A lone aspartate supplied the only acidic side chain in a site otherwise made largely of glycines, serines and hydrophobic residues. The site lay across several strands of the target, an outer membrane beta-barrel protein from Polaromonas, and a 63-residue minibinder rested two helices against it.

Target sequence: MKKVFLAGAIAAAFVAMPASAQWYIGGGVGSSSIRGVDGTVAPFTLTGGDSSKASVKIYGGYQITPNWGVEAQYSDLGNRDLAVRDATGALVGTGSLKASQYSVAGTGTLPLSSNFSLFGKLGISSNHGKVSSVGNSGTKTSPMIGIGVAYNFTPQLAVRFEYEDFGKFNDNNRVSGTAIRGDNYGISLKYAF

Starting binder: DHDQDQDQDQEQREKIKKIMELFLKKAAEFQKKVDENGGDEDKNLKYAIEFLASFLKDALPIQ

Each trial made a substitution in the incumbent, the best design so far. All structures and outcomes were computed, so the verdicts on binding describe predicted interface quality and were never tested by experiment.

## Trial 1: E41->V

The E41->V variant was compared with the incumbent, and its predicted binding was judged worse. In helix 2 of the binder, E41 had rested against target S33, close to the like charge of the target's aspartate, D183. Valine removed that charge, but the variant could not be placed reliably on the target. Relieving the repulsion with a short hydrophobic side chain was evidently not enough.

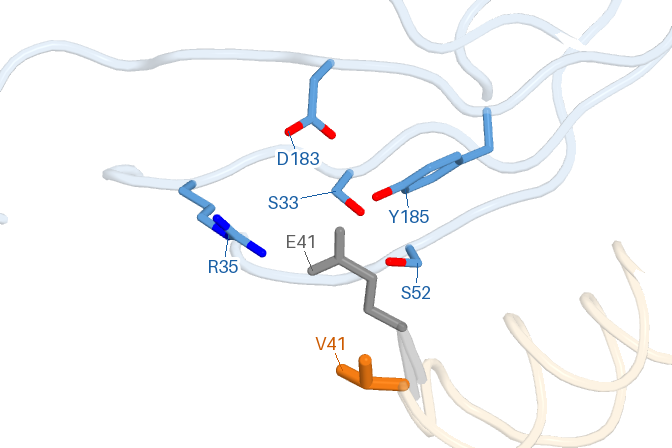
E41->V laid onto the incumbent's pose, with the old side chain gray, the new one orange, and target residues including S33 and D183 blue. The close-ups each come from a single predicted structure, whose polar contacts are dashed; only those that persist from model to model count as bonds in the text.

## Trial 2: V34->L

Set against the incumbent, V34->L was found inferior in modelled binding. V34, in binder helix 1, had fitted against target S31, K53 and A54. Leucine is longer and branches farther from the backbone, so it may have suited that space poorly, although no dependable pose emerged to show this.

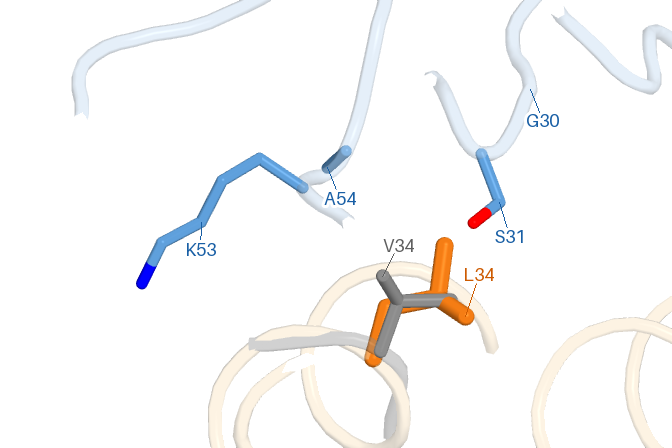
V34->L laid onto the incumbent's pose beside target S31, K53 and A54.

## Trial 3: N44->L

Versus the incumbent, N44->L was predicted to be the weaker binder. In helix 2, N44 had both touched target S31 and formed a hydrogen bond with it. Leucine is similar in size, but its side chain cannot make that bond, which may explain why the variant's placement became uncertain.

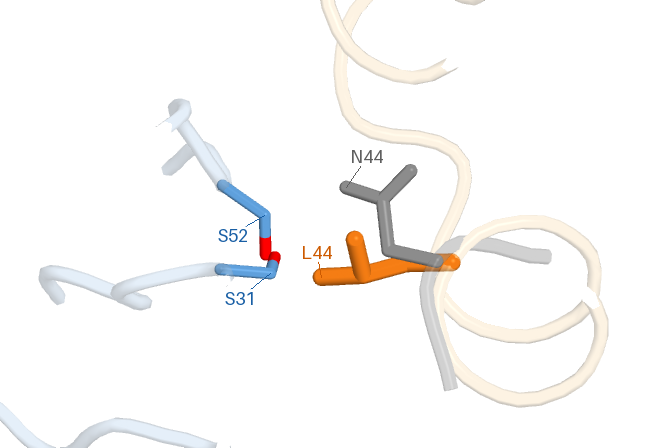
N44->L laid onto the incumbent's pose beside target S31 and S52.

## Trial 4: F23->V

Between F23->V and the incumbent, the predicted advantage lay with the incumbent. The ring of F23 had reached from helix 1 across target G28, I187, S188 and L189. A strand glycine leaves room that an aromatic ring can fill. Valine was probably too short to do so, and the variant had no well-defined pose.

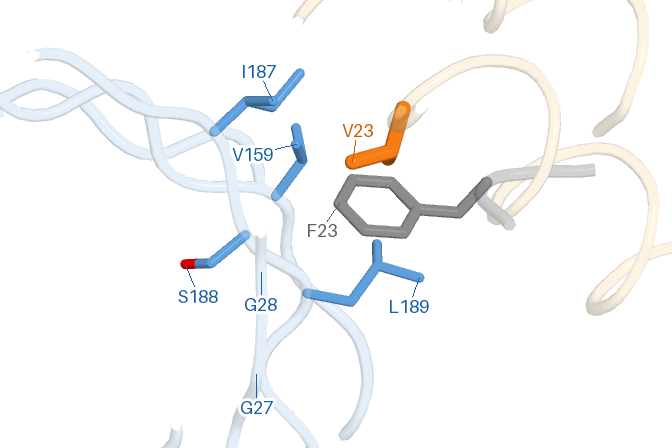
F23->V with target residues including G28, I187, S188 and L189.

## Trial 5: F30->E

F30->E amounted to a setback in predicted binding. F30, farther along helix 1, had covered target V29 and G30, another pairing of ring and glycine. The variant's position on the barrel was unresolved, plausibly because a carboxylate could neither replace the ring nor find a partner on this nonpolar patch.

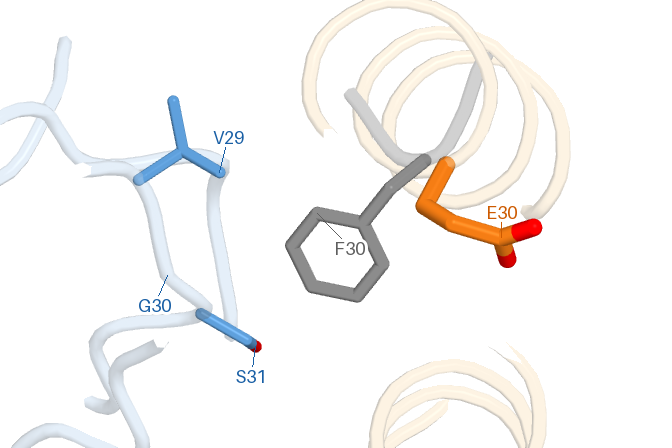
F30->E laid onto the incumbent's pose beside target V29, G30 and S31.

## Trial 6: A48->M

When A48->M was assessed against the incumbent, its predicted binding was judged better. In helix 2, A48 had only grazed target F161 and I187. Methionine settled against both and extended to G30, S31, Y185 and G186. Its long, flexible side chain appeared to fill unused space, outweighing the loss of contacts between binder L52 and target V159 and between binder L56 and target Y151. M48 was carried forward.

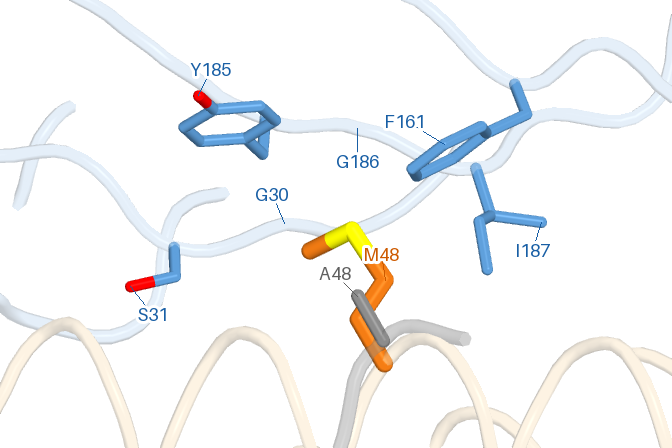
A48->M among target G30, S31, F161, Y185, G186 and I187.

## Trial 7: N44->Y

Set against the new incumbent, N44->Y proved inferior in computed binding. Tyrosine touched target S31, S52 and K53, and binder E41 gained contact with S52, but the asparagine's hydrogen bond to S31 disappeared. So did the backbone hydrogen bond from binder G39 to target S52 and the contact of binder V34 with target K53. As with leucine, the result suggested that the small amide's polar fit was hard to replace.

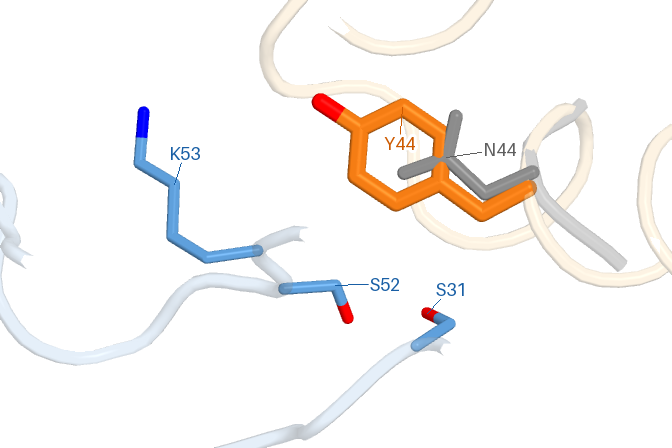
N44->Y beside target S31, S52 and K53, with the old binder laid onto the new pose.

## Trial 8: F23->E

Versus the incumbent, F23->E was expected to be a far weaker binder. The aromatic cover over target G28, I187, S188 and L189 was removed, and no trustworthy pose remained. Glutamate probably added the cost of burying a charge to the loss of the ring.

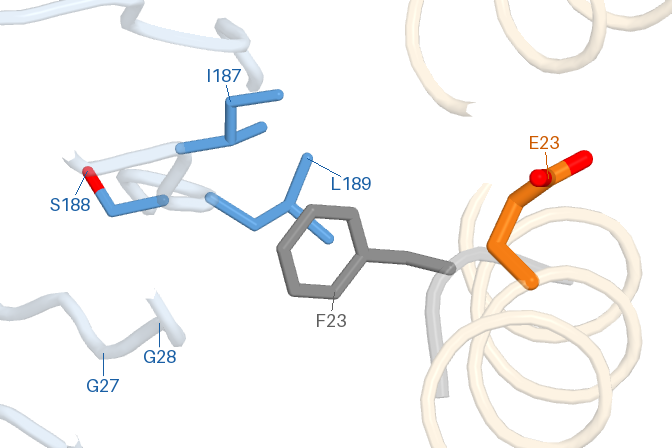
F23->E laid onto the incumbent's pose near target G28, I187, S188 and L189.

## Trial 9: E41->R

Between E41->R and the incumbent, a large predicted advantage went to the variant. Where glutamate had placed a negative charge near target D183, arginine formed a salt bridge with it and a hydrogen bond to target S33. Binder N44 also gained a hydrogen bond to the backbone of target S52. Given the poor showing of valine here, the benefit probably depended on these new polar interactions as well as any relief of repulsion. R41 joined M48 in the incumbent.

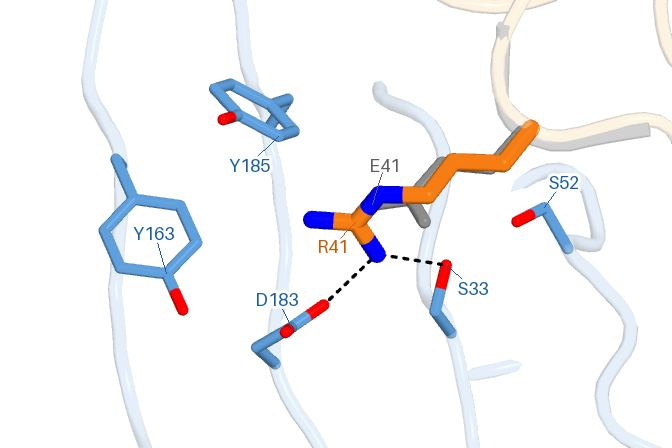
E41->R with target S33, S52, Y163, D183 and Y185.

## Trial 10: A59->W

A59->W was a large setback in modelled binding. Near the end of helix 2, both alanine and tryptophan lay against target F153. Elsewhere, however, binder L52, F55 and L60 lost their respective contacts with target I187, L189 and F153. The bulky indole may have propped the helix away from the barrel.

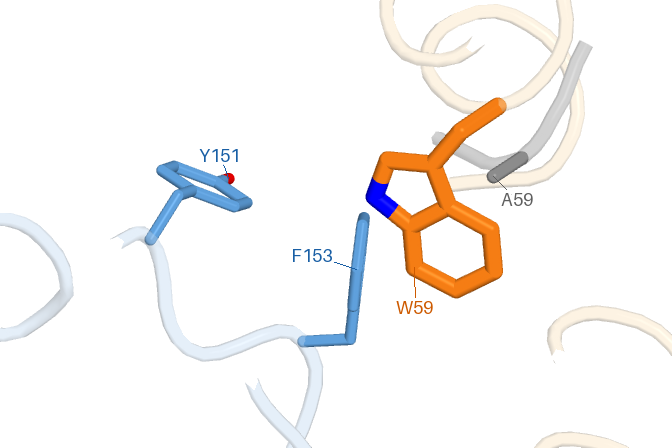
A59->W beside target Y151 and F153.

## Trial 11: F23->V

F23->V was tried again, now in an incumbent carrying M48 and R41, and its predicted binding was judged far worse. Without the ring over target G28 and the adjoining strand, the binder once more lacked a reliable placement. The gains on helix 2 apparently could not replace this support on helix 1.

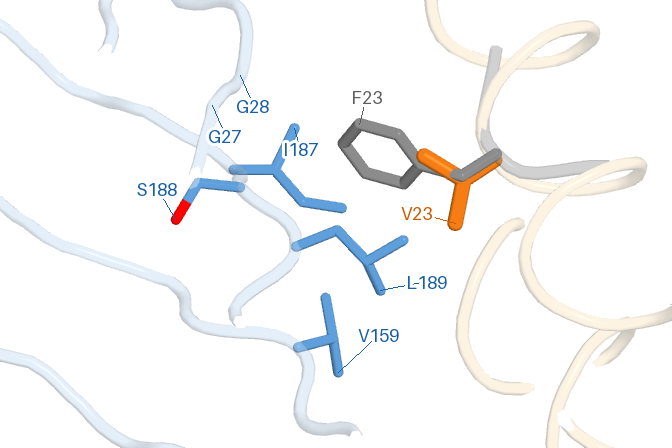
F23->V with target G27, G28, V159, I187, S188 and L189.

## Trial 12: L52->V

Set beside the incumbent, L52->V was found inferior in predicted binding. Valine kept the contacts that this helix 2 leucine had made with target F161 and I187, but binder M48, one turn away, lost touch with target S31 and Y185. The shorter, beta-branched side chain may have altered how the helix was seated.

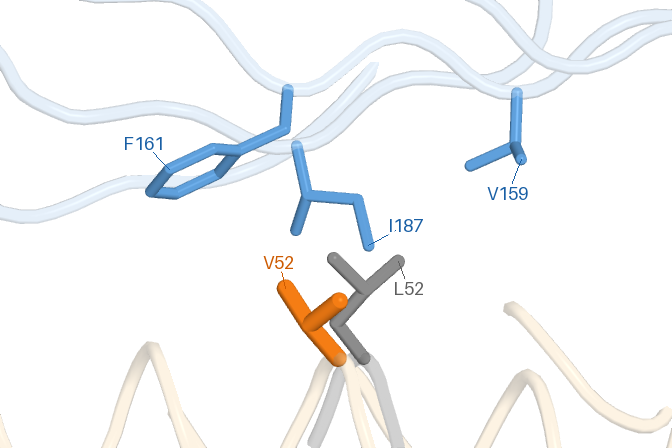
L52->V beside target V159, F161 and I187.

## Trial 13: M20->A

Versus the incumbent, M20->A was predicted to be the stronger binder. In helix 1, M20 had lain against target L157, L189 and Y191, whereas alanine only brushed L189. Binder N44 also lost its hydrogen bond to the backbone of target S52, and binder F55 its contact with target L189. These losses did not explain the improvement. A20 was carried forward with R41 and M48.

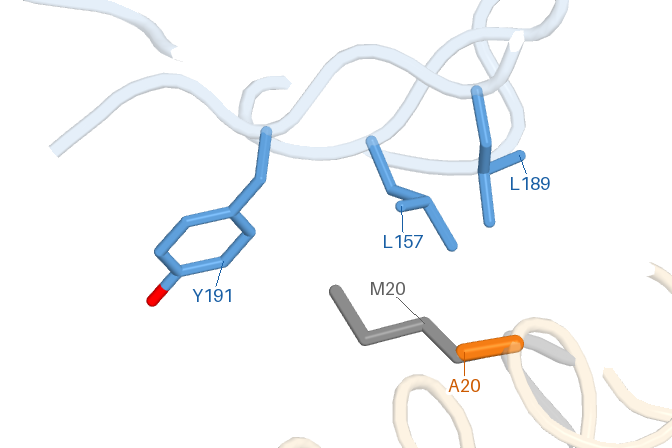
M20->A beside target L157, L189 and Y191.

## Trial 14: I19->W

In the comparison of I19->W with the incumbent, the computed advantage went to the incumbent. Tryptophan preserved this helix 1 position's contacts with target F153 and L157 and added T154, while binder Q63 gained a hydrogen bond to the backbone of F153. The contacts thus offered no clear reason for the decline.

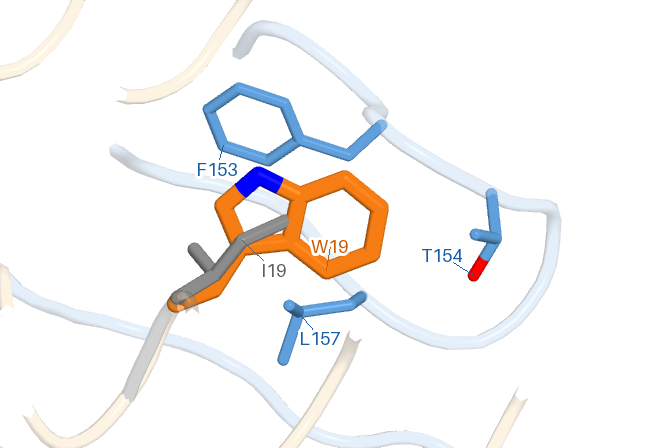
I19->W beside target F153, T154 and L157.

## Trial 15: A59->Y

A59->Y represented a large predicted setback. Tyrosine stayed against target F153, and binder Q12 gained a hydrogen bond to target Q156. Yet binder L60 parted from target Y151 and F153, and binder L52 from target F161. As with tryptophan, a large ring seemed to keep its own contact at its neighbours' expense.

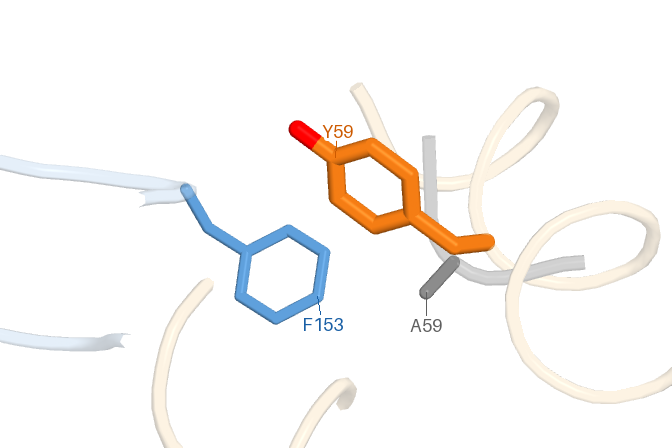
A59->Y beside target F153.

## Trial 16: A59->D

The A59->D variant was weighed against the incumbent, and its modelled binding was judged far worse. Unlike alanine, aspartate held no consistent contact with the target. Binder F51 also lost target V29, and binder Q63 lost target F153. Together with the aromatic substitutions, this suggested that the position needed to be both small and nonpolar.

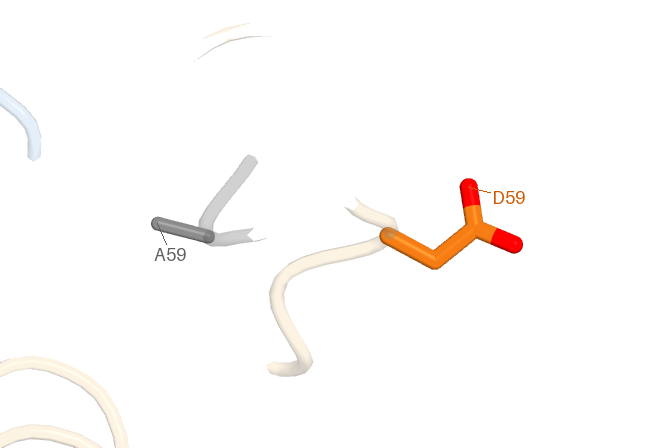
A59->D with the old binder laid onto the new pose and no target residue near enough to be drawn.

## The resulting design

The best design overall combined M20->A, E41->R and A48->M. Its predicted binding was far better than that of the starting design, and its interface was modelled with confidence.

Final binder: DHDQDQDQDQEQREKIKKIAELFLKKAAEFQKKVDENGGDRDKNLKYMIEFLASFLKDALPIQ

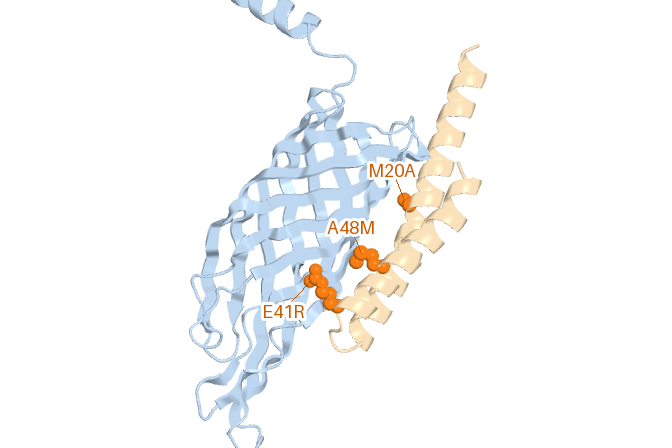
The whole final complex, with the target pale blue, the binder pale orange, and the side chains of binder A20, R41 and M48 as orange spheres.

Against this target, the predictions favored a broad hydrophobic face with large side chains over the strand glycines. Binder F23 covered target G28, binder F30 covered target V29 and G30, and the flexible M48 reached target G30, G186 and their neighbours. Leucine was preferred to valine at binder position 52, against target F161. Binder I16, L45, F51, F55, L56 and L60 extended this face but were not varied.

At the polar end of the site, the predictions favored specific partners: arginine at binder position 41 for target D183 and S33, and asparagine at binder position 44 for target S31, alongside the backbone hydrogen bond between binder G39 and target S52.

Elsewhere in the binder they favored restraint, with alanine at 20 and 59, valine rather than leucine at 34, and isoleucine rather than tryptophan at 19. The choices they disfavored were a shortened side chain at 23, an acid at 23, 30, 41 or 59, a hydrophobic replacement at 41 or 44, and a bulky ring at 59, facing target F153.